# A minibinder for a Nitrospira fervidolysin-like prodomain

The binder covers the target's C-terminal strand, rich in tyrosine, and a neighbouring sheet surface of mixed hydrophobic and charged side chains. The target is the fervidolysin-like N-terminal prodomain domain-containing protein from Nitrospira, possibly just one domain of it. Every structure and outcome here is computed, and none rests on a binding experiment.

Target sequence: MLVKFKGGVSPERIAAILKDNRTDVITELQRERLYHVRILDDRSVESAITRLISYREVEYAEPNYLYDTQK

Starting binder, 82 residues: SERRRFNLLIPKREGPKIVEEIAREHGVDPKKDPKAILKALMEEGLLKEVEEPEPDAVSGEEMDKAFKEAGYEPIVEAILSL

Co-folded model of the target and the binder:
Amino acid sequence: MLVKFKGGVSPERIAAILKDNRTDVITELQRERLYHVRILDDRSVESAITRLISYREVEYAEPNYLYDTQK
Amino acid sequence: SERRRFNLLIPKREGPKIVEEIAREHGVDPKKDPKAILKALMEEGLLKEVEEPEPDAVSGEEMDKAFKEAGYEPIVEAILSL
């Protein structure tokens, strides 16, 4: 899952939001406060997105995209 | 035959914008040299080969649609040829 936070949100607040939402940072992507996160419980990605976007500090959340090549 | 899987770690809503930023930073035309865009994405960790699909990942078809609408079909073709 990808999560983007608004500007001016502290790293400590970001970590607290992700922890409260049972997600773990896989990578902090260096493009505009974008995080690649793992969902730690059995929720669907859509359910996790719905909860995260309720936070004022969250600009958006989206699934990441899988490409499958078979040769 | 070998199955290969790639995670694209850019948001659909900003995919074309990020491509334009990378193209500008690298001095590349993304319509003429989409492979250079893919190389840059891999170097930045925004495109990663994976052994197992992530449970929360979705099909790249939605991203393909966004790229095609922005005129970046050569990037779609380049990803699919990995």
């Amino acid at each position: 899952m990808l999560v983007k936070f608004k500007g001016g949100v502290s790293p400590e607040r970001i970590a607290a939001i992700l922890k409260d939402n049972r997600t773990d940072v896989i990578t902090e992507l260096q493009r505009e406060r974008l995080y690649h996160v793992r969902i730690l419980d059995d929720r669907s990605v859509e359910s996790a997105i719905t909860r995260l976007i309720s936070y004022r500090e969250v600009e958006y959340a989206e699934p990441n995209y899988l490409y499958d090549t078979q040769k | 035959s070998e199955r290969r899987r790639f995670n694209l770690l850019i948001p659909k809503r900003e995919g074309p914008k990020i491509v334009e930023e990378i193209a500008r930073e690298h001095g590349v035309d993304p319509k003429k040299d989409p492979k250079a865009i893919l190389k840059a994405l891999m170097e930045e960790g925004l495109l990663k080969e994976v052994e197992e699909p992530e449970p929360d990942a979705v099909s790249g078809e939605e991203m393909d649609k966004a790229f095609k609408e922005a005129g970046y079909e050569p990037i779609v073709e380049a990803i699919l040829s990995l």

Each design makes two substitutions in the best design so far and is compared with it.

## The strand pairing and flanking helices

Design 1: What do R5K, in the binder's first strand, and E54L, in a loop, do?

Result: Predicted affinity is about the same, so neither is kept. Arg5's salt bridge to target Asp68 becomes simple packing with lysine. Leu54 cannot make the glutamate's hydrogen bonds to target His36 and Asn64, and rests against target Arg38 instead.

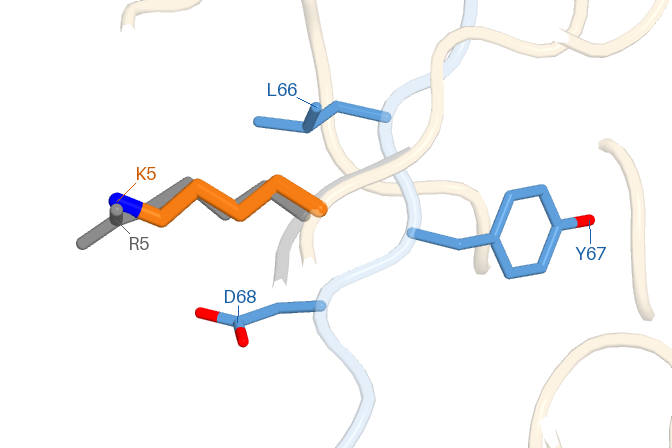
R5K beside target Leu66, Tyr67 and Asp68, with the old side chain gray, the new one orange and target residues blue. These views use one predicted model apiece and draw its polar contacts as dashes; some don't hold up in repeat predictions, and the text doesn't count them.

Design 2: How do I22M in helix 1 and I79V in helix 4 fare?

Result: Predicted affinity hardly moves, and both are dropped. Met22 only grazes target Arg31, which isoleucine lay against, while the smaller Val79 still reaches target Tyr67.

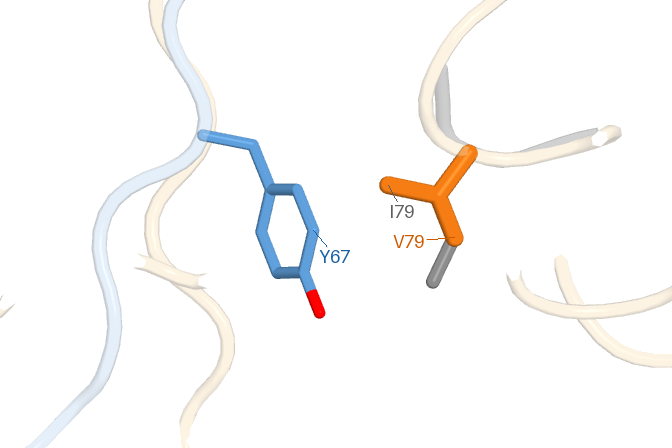
I79V beside target Tyr67.

Design 3: What follows from E44L in helix 2 and L80A in helix 4?

Result: Predicted affinity stays level, and neither is retained. Leu44 gives up a salt bridge to target Arg31, perhaps tolerably because binder Glu21 and Glu25 also pair with it. Position 80 makes only glancing contact before and after.

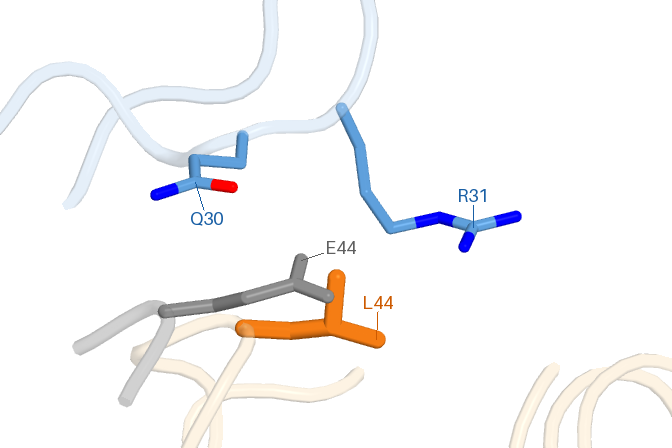
E44L with target Gln30 and Arg31.

Design 4: What about K48I in strand 2 and D64T in helix 3?

Result: Predicted affinity rises, and both are carried forward. Ile48 loses lysine's hydrogen bond to target Thr27 and has no lasting contact. Thr64 hydrogen-bonds to target Tyr67, as aspartate did, and adds a bond involving backbone. A small, uncharged polar group may suit this ring, though neither substitution is tested alone.

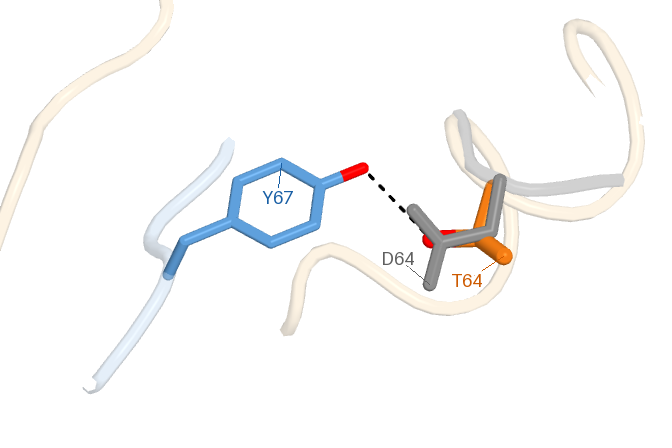
D64T beside target Tyr67.

Design 5: What happens when R5K is paired with N7E in the same strand?

Result: Predicted affinity is higher, making this the best design so far. Lys5 loses the salt bridge to target Asp68. Asn7 only brushed the target, whereas the longer Glu7 hydrogen-bonds to target Asn64. That bond is a plausible cause, but R5K and shifts in other contacts may contribute.

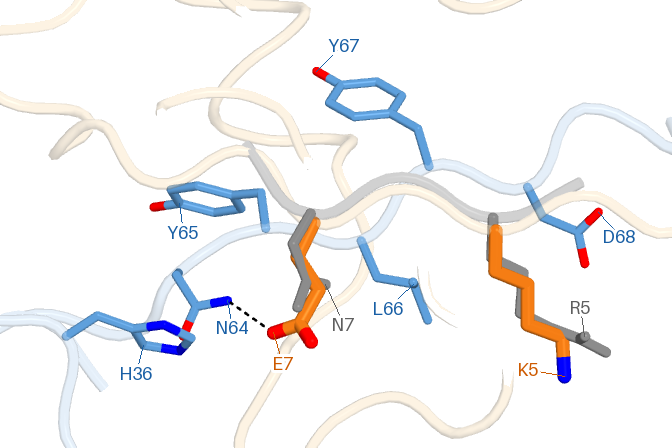
N7E and R5K with target His36 and Asn64 through Asp68.

## The N-terminal segment and binding loops

Design 6: How does the binder respond to E2L near its N-terminus and G15L in helix 1?

Result: Predicted affinity rises, and both substitutions stay. Their own contacts do not explain it: position 2 skims the target's end before and after, and position 15 has no steady partner. Leucine favors helices more than glycine does, so it might steady the adjacent binding loop. There, binder Pro11 gains contact with target Leu34, and binder Arg13 regains a backbone hydrogen bond to target Glu62.

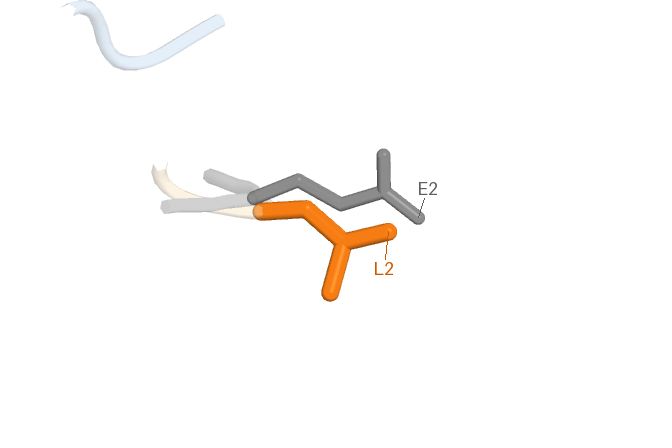
E2L, with no target residue near enough to draw.

Design 7: What comes of L2Y at the N-terminal end and E25S in helix 1?

Result: Predicted affinity is essentially unchanged, so both are set aside. Tyr2 forms a backbone hydrogen bond with target Lys71, which needs no aromatic ring. The short, neutral Ser25 loses glutamate's salt bridge to target Arg31.

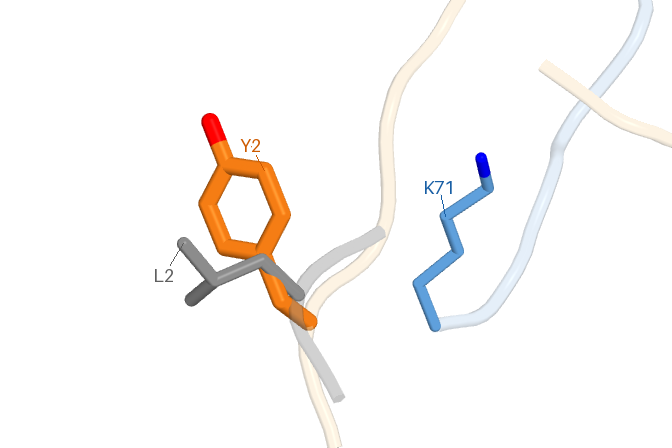
L2Y beside target Lys71.

Design 8: What do R4F in strand 1 and E14M in the following loop bring?

Result: There is little change in predicted affinity, and neither is kept. Phe4 preserves backbone pairing with target Thr69 and removes a positive charge near target Lys71. Met14 trades a salt bridge to target Lys4 and contacts with target Tyr60 for packing on target Glu32, also ending a like-charge approach to target Glu59. Gains and losses may cancel.

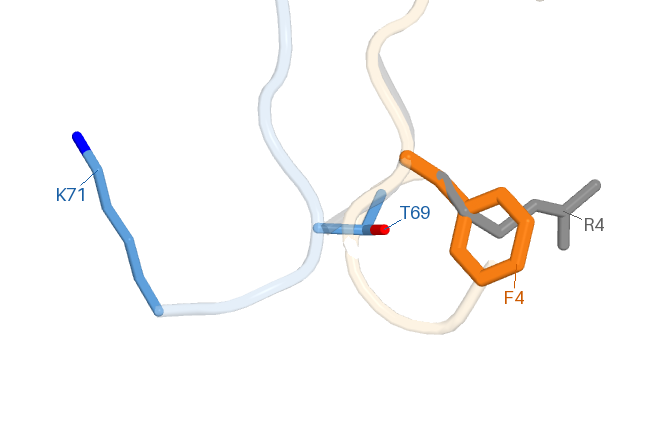
R4F with target Thr69 and Lys71.

Design 9: How do the loop substitutions L9P and V58S fare?

Result: Predicted affinity falls sharply, and the pair is discarded. Leu9 nestled against target Leu2, Leu29, His36 and Asn64, while the shorter, rigid proline reaches only His36. Ser58 keeps valine's backbone bonds to target Asn64 and Leu66 and its contact with Tyr65, but loses target Pro63.

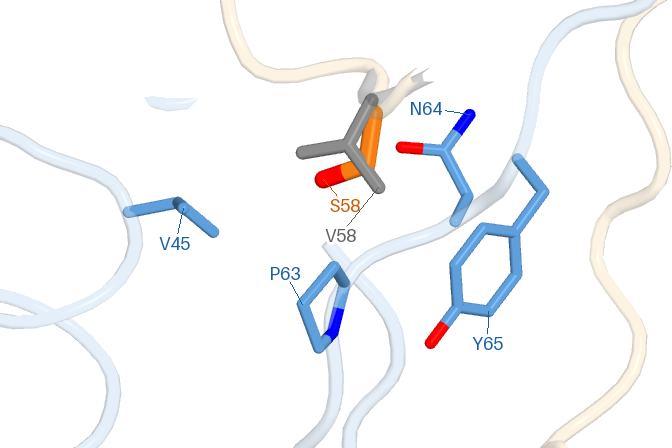
V58S with target Val45, Pro63, Asn64 and Tyr65.

Design 10: What if V58S comes with R3N, in strand 1?

Result: Predicted affinity holds steady, and neither is adopted. Position 3 is marginal to the interface with either residue, and Ser58 behaves as before. Since serine is tolerated here, L9P probably caused most of design 9's loss.

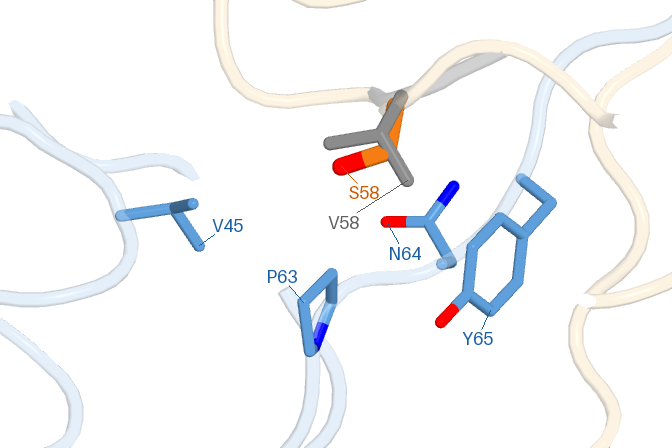
V58S near target Val45 and Pro63 through Tyr65.

## Around the target's tyrosines and adjoining sheet

Design 11: What is the effect of T64I in helix 3 and L80W in helix 4?

Result: Predicted affinity is lower, so both are dropped. Ile64 touches target Tyr67, but threonine's hydrogen bonds are gone. Leu80 lay against that tyrosine, which the bulky tryptophan only brushes. Either loss could matter.

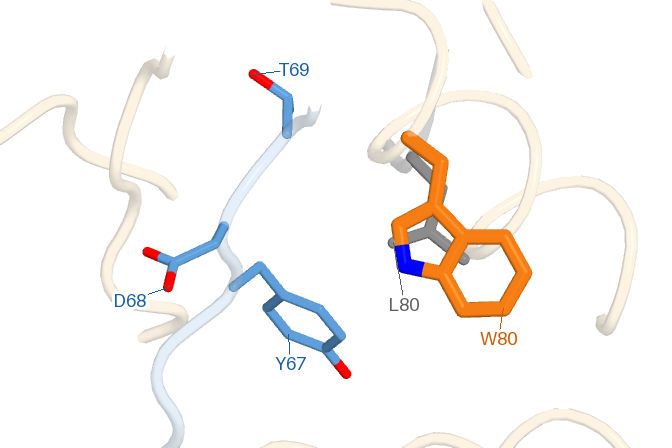
L80W with target Tyr67, Asp68 and Thr69.

Design 12: What about E44D in helix 2 with L80I in helix 4?

Result: Predicted affinity is similar, and neither is retained. The shorter Asp44 still forms the salt bridge to target Arg31, and isoleucine takes over leucine's contact with target Tyr67.

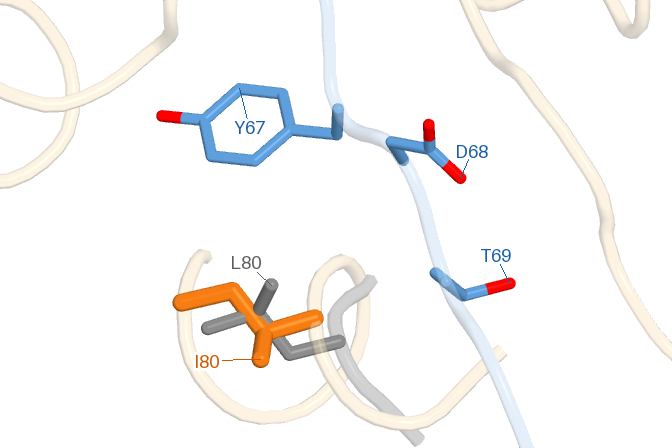
L80I beside target Tyr67, Asp68 and Thr69.

Design 13: What do the loop substitutions L2S and P11L do?

Result: Predicted affinity neither rises nor falls appreciably, and the pair is left out. Ser2 gains a backbone bond with target Lys71. Leu11 keeps proline's contacts with target Leu2, Leu34 and Tyr60 and adds target Lys4 and Glu62. Binder Glu14 loses its hold on target Tyr60, possibly offsetting this.

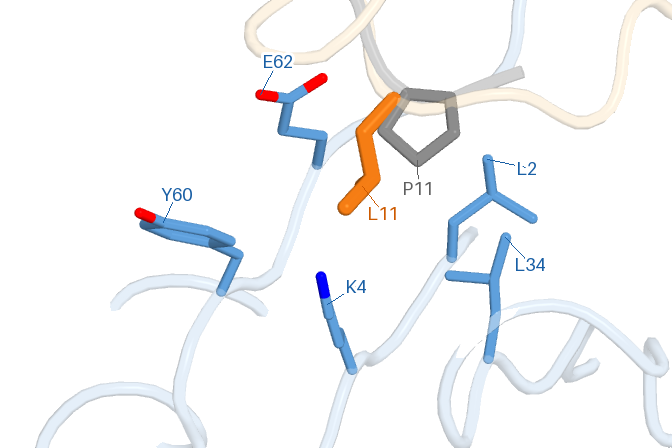
P11L with target Leu2, Lys4, Leu34, Tyr60 and Glu62.

Design 14: How do E54Y in a loop and E62V in helix 3 fare?

Result: Predicted affinity falls, and neither is kept. By now binder Glu54 lies against target Ile26 and forms a salt bridge with target Arg38. Tyrosine touches both, plus target His36, but has no charge to pair. Binder position 62 contacts target Tyr65 either way.

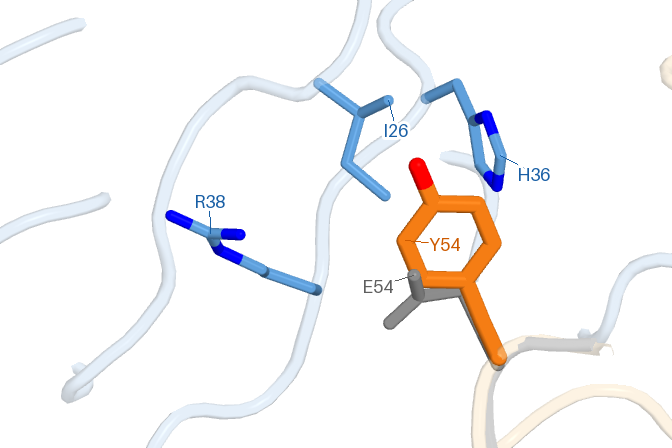
E54Y with target Ile26, His36 and Arg38.

Design 15: What follows from E54F in that loop and T64E in helix 3?

Result: Predicted affinity is lower, so both are discarded. Phe54 meets target Ile26 and His36 but loses Arg38. Glu64 leans on target Tyr67 without threonine's hydrogen bonds. The losses echo designs 11 and 14, although leucine at 54 was tolerated in design 1, before the salt bridge appeared.

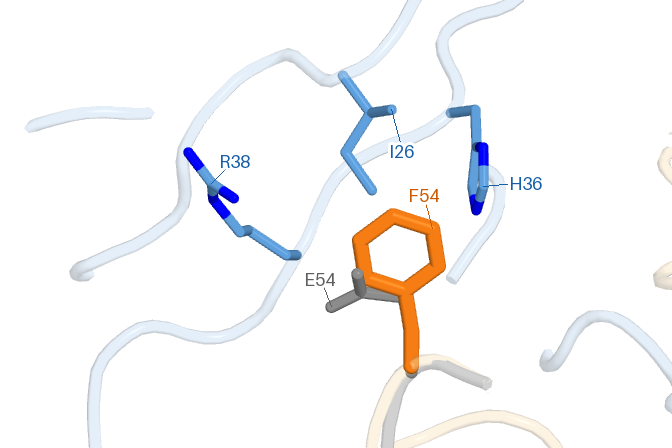
E54F with target Ile26, His36 and Arg38.

Design 16: What happens with S1D at the N-terminus and P53L in a loop?

Result: Predicted affinity falls, and the pair is dropped. Asp1 loses serine's contact with target Gln70, while Leu53 touches target Leu66 as proline did. These contacts explain little, but losing proline might loosen the loop.

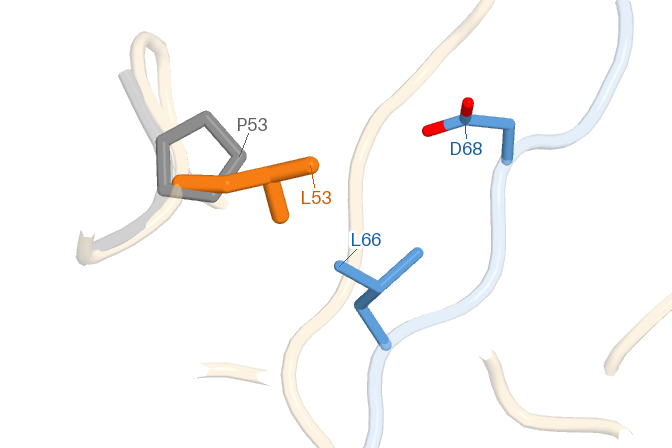
P53L with target Leu66 and Asp68.

Design 17: What if E44D in helix 2 accompanies L80Q in helix 4?

Result: Predicted affinity is about level, and neither is adopted. Asp44 again pairs with target Arg31. Gln80 rests on target Tyr67 as leucine did, suggesting that this position need not be hydrophobic.

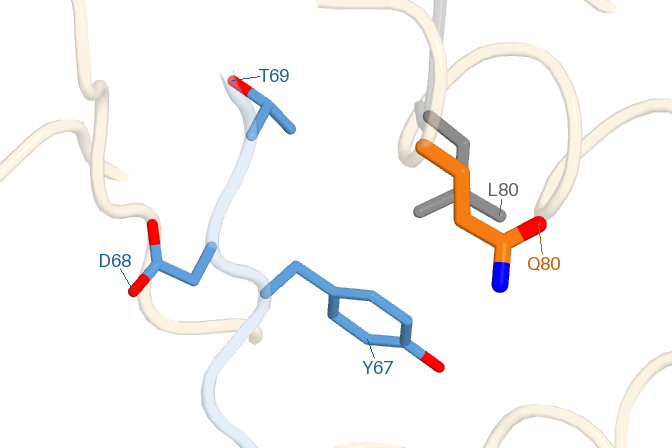
L80Q with target Tyr67, Asp68 and Thr69.

Design 18: What comes of E7R in strand 1 and A57G in a loop?

Result: Predicted affinity is far lower, and neither is kept. Arg7 lies against target His36, Asn64 and Leu66 but lacks glutamate's hydrogen bond to Asn64. Position 57 makes scant contact either way, though glycine could make its loop more flexible. The charge reversal is a plausible but unisolated cause.

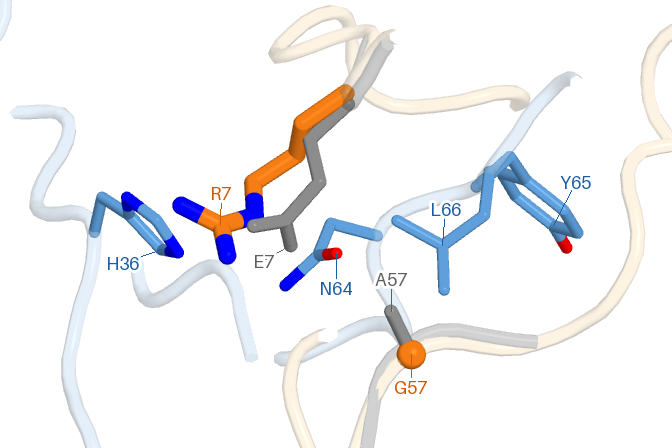
E7R and A57G with target His36, Asn64, Tyr65 and Leu66.

## What the target wants from a binder

The best overall is design 6, carrying E2L, R5K, N7E, G15L, K48I and D64T. Its predicted affinity is far higher than the starting binder's, and its interface is modelled with confidence.

Final sequence: SLRRKFELLIPKRELPKIVEEIAREHGVDPKKDPKAILKALMEEGLLIEVEEPEPDAVSGEEMTKAFKEAGYEPIVEAILSL

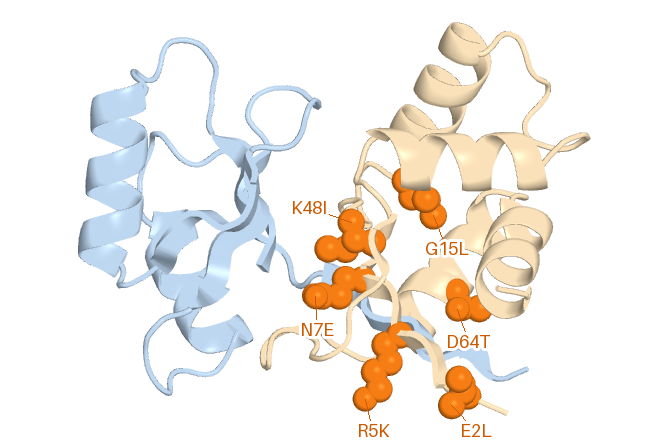
The final complex, with the target pale blue, the binder pale orange and side chains that differ from the start as orange spheres.

The predictions favor holding the target's C-terminal strand from both sides through backbone hydrogen bonds. Binder positions 4, 6 and 8 pair with target Thr69, Tyr67 and Tyr65, and positions 58 and 60 with target Asn64 and Leu66.

Among binder side chains, they favor leucine at 9 for the hydrophobic patch at target Leu2 and Leu29, glutamate at 7 for target Asn64, and threonine at 64 for target Tyr67. Glutamate at 54 appears to suit target Arg38. Acidic residues surround target Arg31, though those at 25 and 44 each seem dispensable, and binder positions 2, 3 and 80 accept varied residues.

The predictions disfavor proline at 9 most clearly. Less certainly, since these came in pairs, they discourage arginine at 7, glycine at 57, aromatics at 54, isoleucine or glutamate at 64, tryptophan at 80, and S1D with P53L.